The target is alpha-ketoglutarate-dependent dioxygenase alkB homolog 7, mitochondrial isoform X3, from Metazoa, possibly a single domain of it.

Target sequence: MNSLIGMMSAIHGYRETERAKWNEENTKIINKVRVKAFPPGKPQLKFVHVLDLAAEGKIKPHVDSIRFCGDIIAGLSLLSDSVMRLTMVNHEEECKHDFFLPRRSLYIMSGIARQKYNHEVLGPEESIFEGKPVPRARRISIICRCEAESECD

Starting antibody Fv, with heavy and light chains each numbered sequentially: VH: EVQLVESGGGVVQPGGSLRLSCAASGFTFSGYWMSWIRQAPGKGLEWVSGISPKGTYTYYRDSVKGRFTISRDNSRKTLYLQMNSLRAEDTAVYYCARFDFTYEDAIGYAYWGQGTTVTVSS VL: DIVMTQTPLSLPVTPGEPASISCRSNQDLSGGPFPNALEWYLQKPGQSPRLLIYKASNRLSGVPDRFSGSGAGTDFTLRISRVEAEDVGVYYCMQSHNDFDTFGQGTKVDIK

Modelled complex:
């Protein structure tokens, strides 16, 4: 009961928006991400997802829908260091991998990691990497995605 | 105009098999996620199975997994549901439905067929 | 598995008065590329379901403005500001947040 209530509270710890238009400096940064993450000619979603996560917030384990999003997801992790955890769908207790995401880092999630693993961003109470605390602050992520299967062929 | 027409329903004994078809017209069939959704007599709507536009990914509710197989033939613009090991609780009207979305929004099942009736009785 | 729970399951209404239907998810539907992928459908007797609301609050073209949706995360509401006789039927919420769609149980709206 208390863990469910805590998870529900963390839902209110962030804001999000989608943007297709950016100033010149941010457009250059987003284009660099897109060139790095997506093969030439891969159809990309025009809107970039902006997620503004409060210092106390977390992102719960999930797999992005195959229906709405293609096989490559790229994110800029800004403002805060954080820990991203991947847990294998249906084997969450025995197959778990943590990744340190420094602030201003780029991550690219594809293949089995994108499709067969839940991903989450740990809240401040759980934010530990290799035995050392990773302090959480406000985190902004800029997420670029490719189009779902129907346009990638 | 978008049209979806289901066929292949009928009466079958428990343990039997049926194959449902859904003929699609009026849109680019190969571009859409498609699903089978059923409704038992006097009961609510129940999603059964979904399939990606190219057929690479298939999804099933737990109660039908291993017994039902969703498939599609994009050249014939037809969606299929192969139903094996049928049980009484599979008795329902089965709808074919097209899932719509835009680049920023999941919209949902905006287009449905009229349904085909499956009755599993001894 | 995401479970959608509707309340009430039966809703007798008087024409001209407001009506409200609640839909609750056991999991948060925020997050991912398409947050709050929650739809409302109306099924009139003898008909296929009709989509009314998508992404919790957007009316589909051709749906009267007396229908409105609200909510985010785990709690969602469909409101009919002034019920009309043609609004009778069974209303369903559905989540399409992941690739396994889930309907609520349905709410039968009927005239008192």
């Amino acid at each position: 009961m208390n863990s469910l209530i805590g998870m529900m509270s963390a839902i209110h710890g962030y804001r999000e928006t989608e943007r297709a238009k950016w100033n010149e400096e941010n457009t250059k940064i987003i284009n660099k991400v897109r060139v790095k993450a997506f093969p030439p000619g891969k159809p990309q979603l025009k809107f970039v997802h902006v997620l503004d996560l409060a210092a106390e917030g977390k992102i719960k384990p999930h797999v992005d829908s195959i229906r709405f999003c293609g096989d490559i997801i790229a994110g800029l992790s800004l403002l805060s260091d954080s820990v991203m955890r991947l847990t294998m769908v249906n084997h969450e207790e025995e197959c778990k991998h943590d990744f340190f995401l420094p602030r201003r880092s780029l991550y690219i999630m594809s293949g089995i990691a994108r499709q067969k693993y839940n991903h989450e961003v740990l809240g401040p109470e759980e934010s530990i990497f290799e035995g050392k605390p990773v302090p959480r602050a406000r985190r902004i992520s800029i997420i670029c995605r490719c189009e779902a299967e129907s346009e990638c062929d | 105009e978008v049209q979806l027409v289901e066929s292949g329903g009928g009466v079958v004994q428990p343990g039997g098999s049926l194959r449902l078809s859904c003929a699609a017209s009026g849109f680019t069939f190969s571009g859409y996620w498609m699903s089978w959704i059923r409704q038992a007599p006097g009961k609510g709507l129940e999603w059964v199975s979904g399939i990606s536009p190219k057929g690479t990914y298939t999804y099933y509710r737990d109660s039908v997994k291993g017994r039902f197989t969703i498939s599609r033939d994009n050249s014939r613009k037809t969606l299929y549901l192969q139903m094996n090991s049928l049980r009484a609780e599979d008795t329902a009207v089965y709808y074919c439905a097209r899932f719509d979305f835009t680049y920023e929004d999941a919209i949902g099942y905006a287009y449905w067929g009229q349904g085909t009736t499956v009755t599993v009785s001894s | 598995d995401i479970v959608m729970t509707q309340t009430p399951l039966s809703l007798p209404v008087t024409p001209g008065e407001p009506a409200s239907i609640s839909c609750r998810s056991n999991q948060d539907l925020s997050g991912g590329p398409f947050p709050n992928a929650l739809e409302w459908y109306l099924q009139k007797p003898g008909q296929s379901p009709r989509l009314l609301i998508y992404k919790a609050s957007n009316r589909l073209s051709g749906v009267p403005d007396r229908f409105s949706g609200s909510g985010a995360g785990t709690d969602f509401t469909l409101r009919i500001s002034r019920v009309e006789a043609e609004d009778v039927g069974v209303y369903y919420c559905m989540q399409s947040h992941n690739d396994f769609d889930t309907f609520g149980q349905g709410t039968k709206v009927d005239i008192k």

All structures and binding changes here are computed predictions, not measurements.

## Variant 1: heavy G31P

With G to P at heavy position 31, the antibody is predicted to bind about as well as the starting design, which remains the working design. In CDR-H1, the glycine only grazes target S150, and the proline similarly grazes target E151. Light S96 gains a backbone hydrogen bond to target R67, without evident benefit.

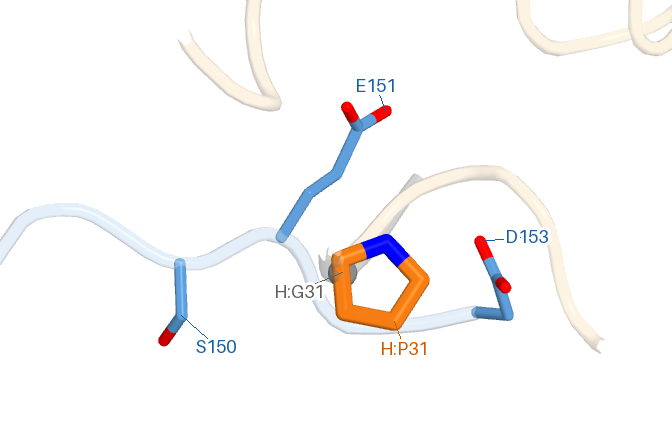
Heavy G31P near target S150, E151 and D153, with the old side chain in gray, the new one in orange and target residues in blue. Each close-up shows one of several predicted models, with close polar atoms joined by dashes; a bond that most other predictions lack is treated as absent in the text.

## Variant 2: light D99W

With D to W at light position 99, the antibody ranks far below the working design in predicted binding, and the mutation is dropped. This CDR-L3 aspartate rests against target S65 and I66 and hydrogen-bonds to S65 and the backbone of I66 and R67. Tryptophan yields no reliable pose, probably because a bulky ring cannot replace a compact hydrogen-bond acceptor along this loop.

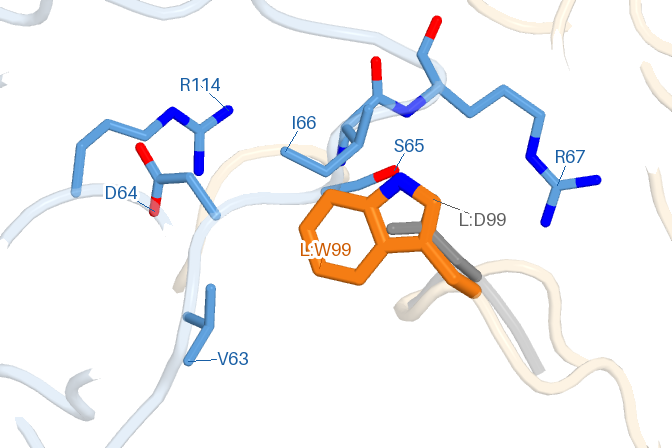
Light D99W laid onto the earlier design's pose, beside target residues V63 through R67 and R114.

## Variant 3: light D99M

Changing D to M at light position 99 greatly weakens the modelled complex, so the aspartate stays. Again, no dependable pose emerges. Methionine is slimmer and more flexible than tryptophan, which suggests that the shared problem is loss of the carboxylate's hydrogen bonds to the target loop.

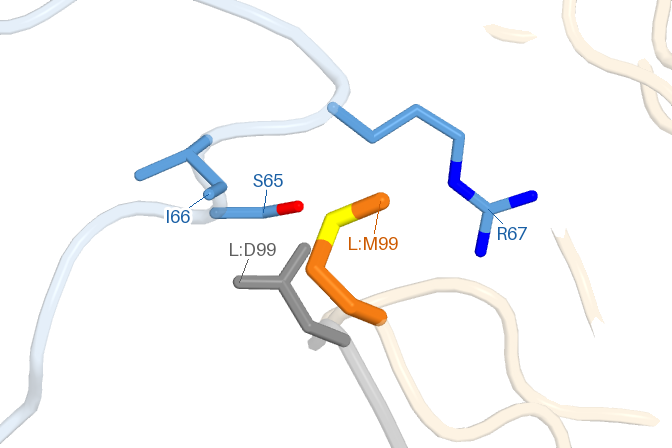
Light D99M with target S65, I66 and R67.

## Variant 4: heavy Y103P

Predicted binding improves with Y to P at heavy position 103, and this becomes the working design. The CDR-H3 tyrosine lies against target F47, whereas the proline meets target E147 in a shifted pose. Proline restricts the backbone and may favor a loop shape that seats better. The bond from light S96 to target R67 also appears, but it brought no gain in variant 1 and is unlikely to be the whole explanation.

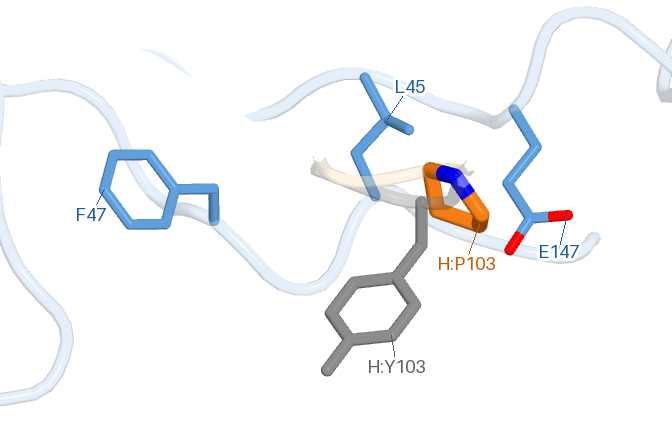
Heavy Y103P with target L45, F47 and E147.

## Variant 5: heavy Y57F

For Y to F at heavy position 57, the interface is predicted to bind better, and the mutation is carried forward. Both rings pack against target I66 and Q115 from CDR-H2, but phenylalanine gives up the hydrogen bond to Q115. The ring seems to be what matters here, and the hydroxyl's bond may not repay the cost of taking it out of water.

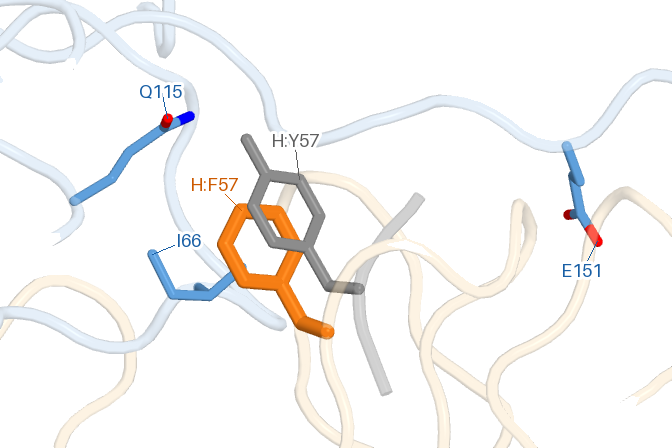
Heavy Y57F with target I66, Q115 and E151.

## Variant 6: heavy W33G

With W to G at heavy position 33, the antibody falls far below the working design in predicted binding, so tryptophan is retained. Its ring in CDR-H1 lies against target R67, offering the kind of broad aromatic face that suits arginine. Glycine removes that surface, which plausibly explains why the complex can no longer be placed with confidence.

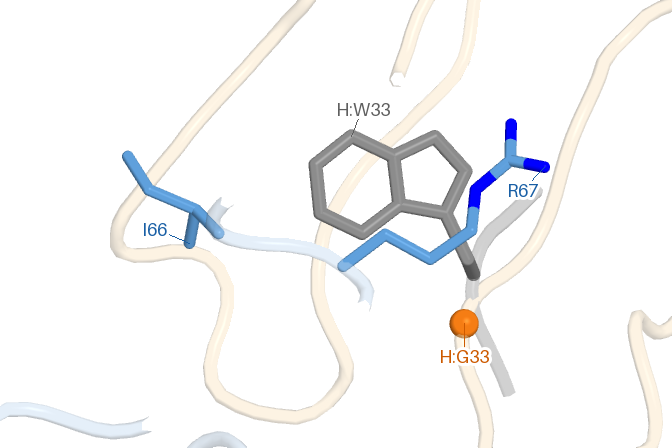
Heavy W33G with target I66 and R67.

## Variant 7: light D101S

Changing D to S at light position 101 sharply weakens the predicted complex, and the mutation is discarded. The CDR-L3 aspartate forms a salt bridge with target R67, while the serine variant has no trustworthy pose. Serine is polar but shorter and neutral, so the arginine appears to need a charged partner here.

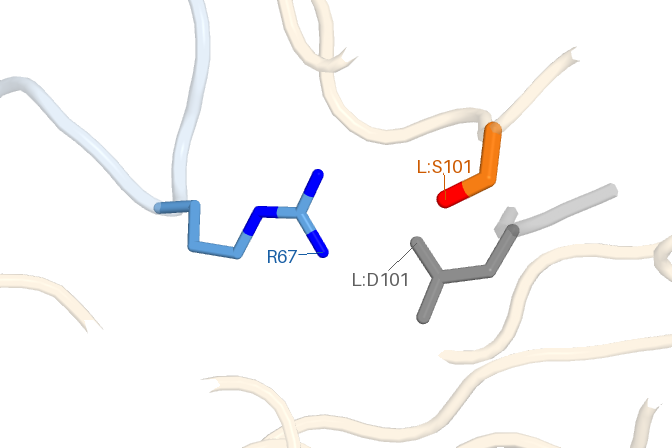
Light D101S with target R67.

## Variant 8: light S30R

Predicted binding is essentially preserved with S to R at light position 30, leaving the working design unchanged. The CDR-L1 serine brushes target Y14 and E16, and arginine brushes only E16. Although their charges are opposite, no salt bridge appears.

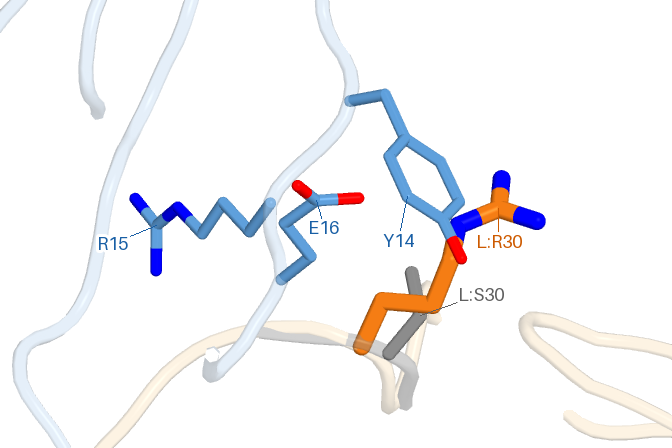
Light S30R with target Y14, R15 and E16.

## Variant 9: heavy F99E

For F to E at heavy position 99, the interface is predicted to bind far worse, and the mutation is dropped. This CDR-H3 ring packs against target R67 and F68, and glutamate leaves no credible pose. An acid might seem a match for R67, but it sacrifices aromatic packing and probably puts a charge against the nonpolar F68.

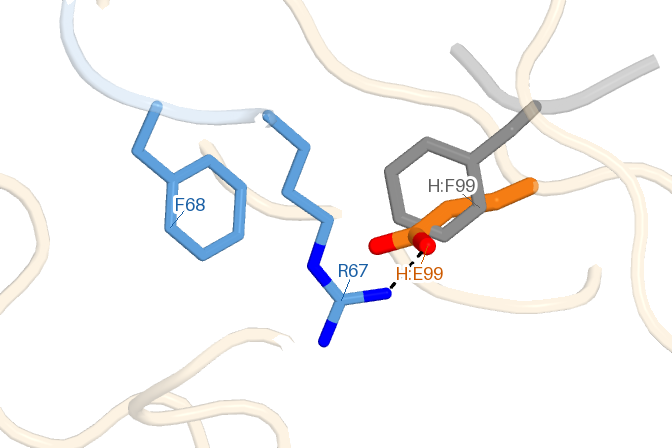
Heavy F99E with target R67 and F68.

## Variant 10: heavy F99Y and F101N

With F to Y at heavy position 99 and F to N at heavy position 101, the antibody ranks above the working design in predicted binding, and both mutations are adopted. In CDR-H3, Y99 keeps the packing on target R67 and F68, and N101 still touches F68. Position 99 thus accepts a hydroxyl on its ring, while position 101 can do without a ring. The unchanged partners do not explain the gain, and neither mutation can be credited alone.

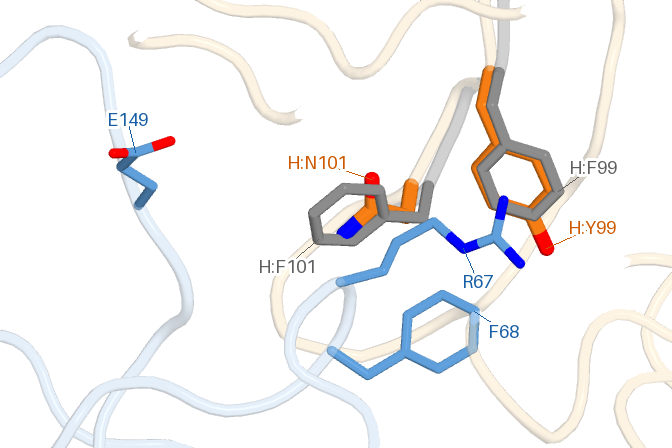
Heavy F99Y and F101N with target R67, F68 and E149.

## Variant 11: light F34M

Changing F to M at light position 34 strengthens the modelled complex, giving a new working design. Both side chains pack against target F68 from CDR-L1. Methionine remains hydrophobic and may mold to the target ring more easily, though the contacts alone do not establish this.

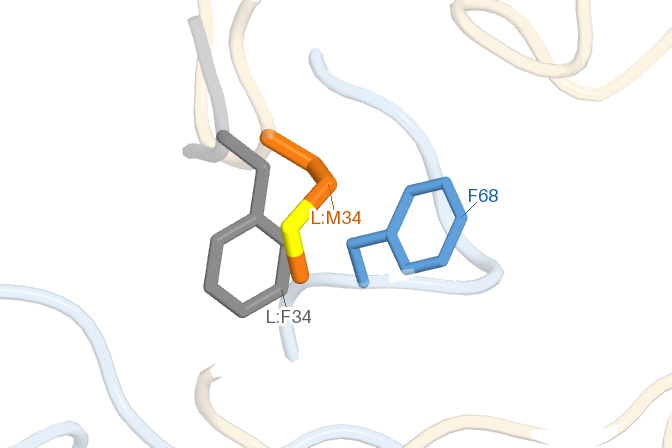
Light F34M with target F68.

## Variant 12: heavy Y59K and Y99P

Predicted binding is severely impaired with Y to K at heavy position 59 and Y to P at heavy position 99, and neither is kept. In CDR-H2, K59 packs against target I66, which the tyrosine only skimmed. P99 loses the packing on target R67 and F68 and finds no stable partner.

Hydrogen bonds involving backbone atoms appear from heavy K54 to target E149, heavy E104 to target K46, and light S96 to target R67, but do not compensate. Losing the ring at position 99 is the likelier cause, in line with variant 9, although the two mutations are not separated.

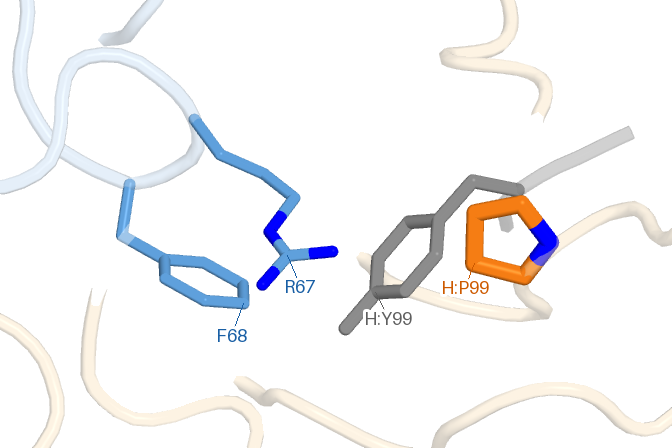
Heavy Y99P with target R67 and F68.

## Variant 13: heavy G31R

For G to R at heavy position 31, the interface is predicted to bind much as before, so glycine stays. The glycine lies at the fringe of target S150 and E151, and arginine makes no lasting contact despite the nearby acid. Together with the proline result, this suggests a tolerant edge position.

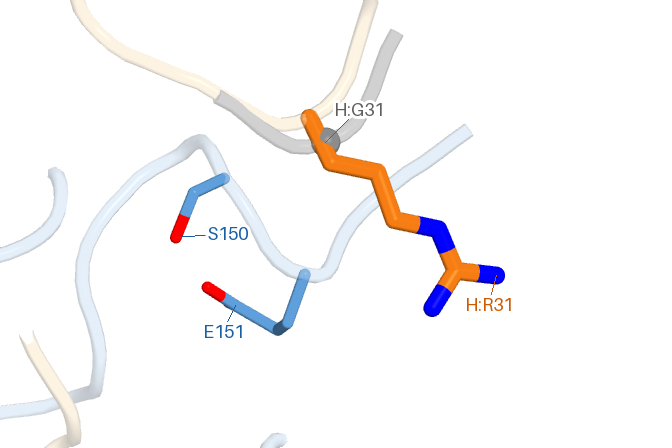
Heavy G31R with target S150 and E151.

## Variant 14: light P35H

With P to H at light position 35, the antibody ranks alongside the working design in predicted binding, and proline is retained. This CDR-L1 residue trades packing on target E18 and H49 for packing on target E16 and T17. The two arrangements appear to be of similar value.

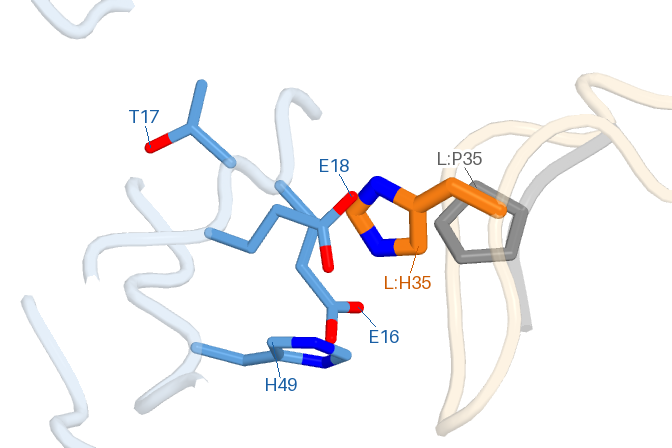
Light P35H with target E16, T17, E18 and H49.

## Variant 15: heavy S30Y

Changing S to Y at heavy position 30 leaves the modelled complex about as strong as before, and the mutation is not adopted. In CDR-H1, a glancing contact with target E151 becomes fuller packing. A ring against a charged, probably exposed side chain may offer little hydrophobic benefit.

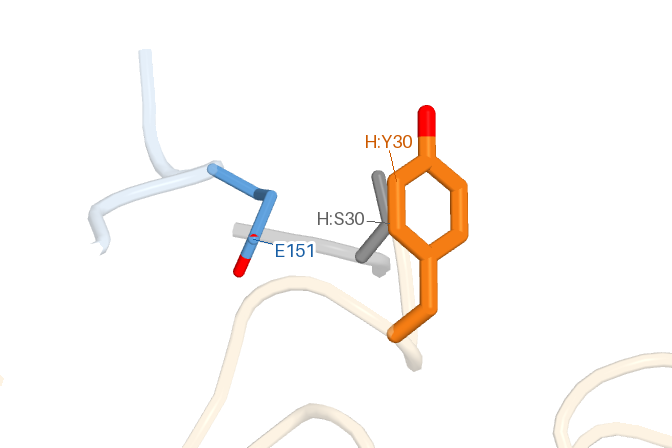
Heavy S30Y with target E151.

## Variant 16: light G31A

Predicted binding holds about level with G to A at light position 31, so the working design stands. The CDR-L1 glycine has no consistent target contact, while alanine reaches target Y14. The added methyl group seems too small a contribution to matter.

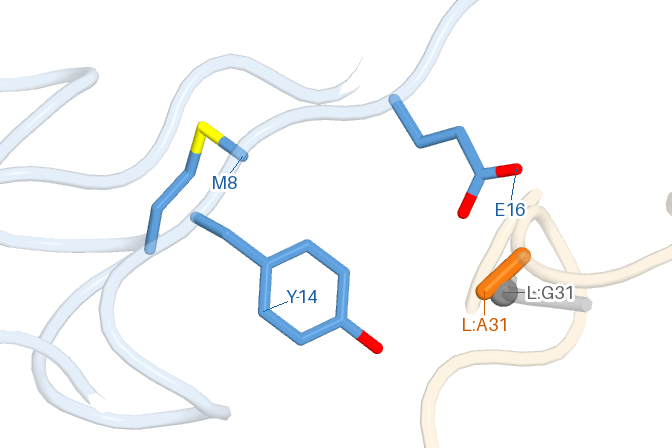
Light G31A with target M8, Y14 and E16.

## Variant 17: light S30A

For S to A at light position 30, the interface is predicted to bind about the same, and serine stays. Neither residue holds a contact with the target in this background. As with arginine earlier, the side chain here appears to matter little.

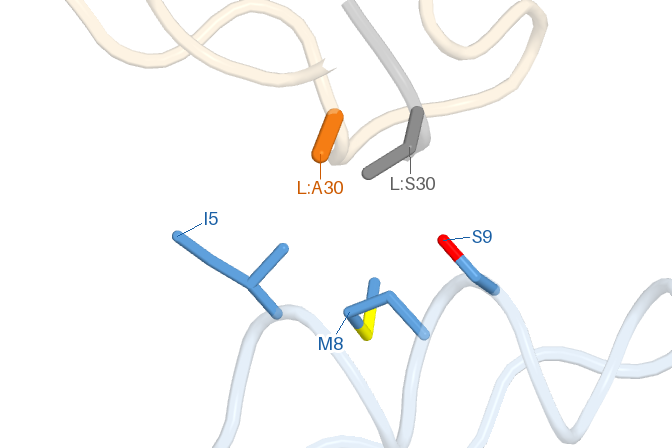
Light S30A with target I5, M8 and S9.

## The final design and what the target wants

The best design is variant 11, which carries heavy Y57F, F99Y, F101N and Y103P together with light F34M. It is predicted to bind far better than the start, with a confidently modelled interface.

Final sequence: VH: EVQLVESGGGVVQPGGSLRLSCAASGFTFSGYWMSWIRQAPGKGLEWVSGISPKGTFTYYRDSVKGRFTISRDNSRKTLYLQMNSLRAEDTAVYYCARYDNTPEDAIGYAYWGQGTTVTVSS VL: DIVMTQTPLSLPVTPGEPASISCRSNQDLSGGPMPNALEWYLQKPGQSPRLLIYKASNRLSGVPDRFSGSGAGTDFTLRISRVEAEDVGVYYCMQSHNDFDTFGQGTKVDIK

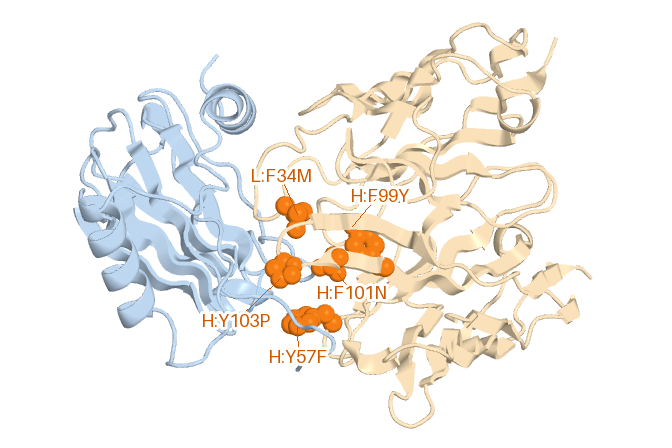
The whole final complex, with the target in pale blue, the antibody in pale orange and side chains that differ from the start as orange spheres.

The predictions favor an interface centered on the target loop from S65 to F68. They favor aspartate at light 99 for hydrogen bonds along that loop and aspartate at light 101 for the salt bridge to target R67, which the light N98 backbone also binds. Aromatic surface is preferred around the same arginine, from tryptophan at heavy 33 and a ring at heavy 99 that also reaches target F68.

Around this core, the predictions favor flexible, hydrophobic methionine at light 34 against target F68, phenylalanine at heavy 57 against target I66 and Q115, and proline at heavy 103 near target E147. Asparagine at heavy 101 is supported only in combination with heavy Y99.

The changes to avoid are those that remove the carboxylate at light 99 or 101, or the ring at heavy 33 or 99. The substitutions tried at heavy 30 and 31 and light 30, 31 and 35 leave predicted binding about the same, even when they add contact at the rim.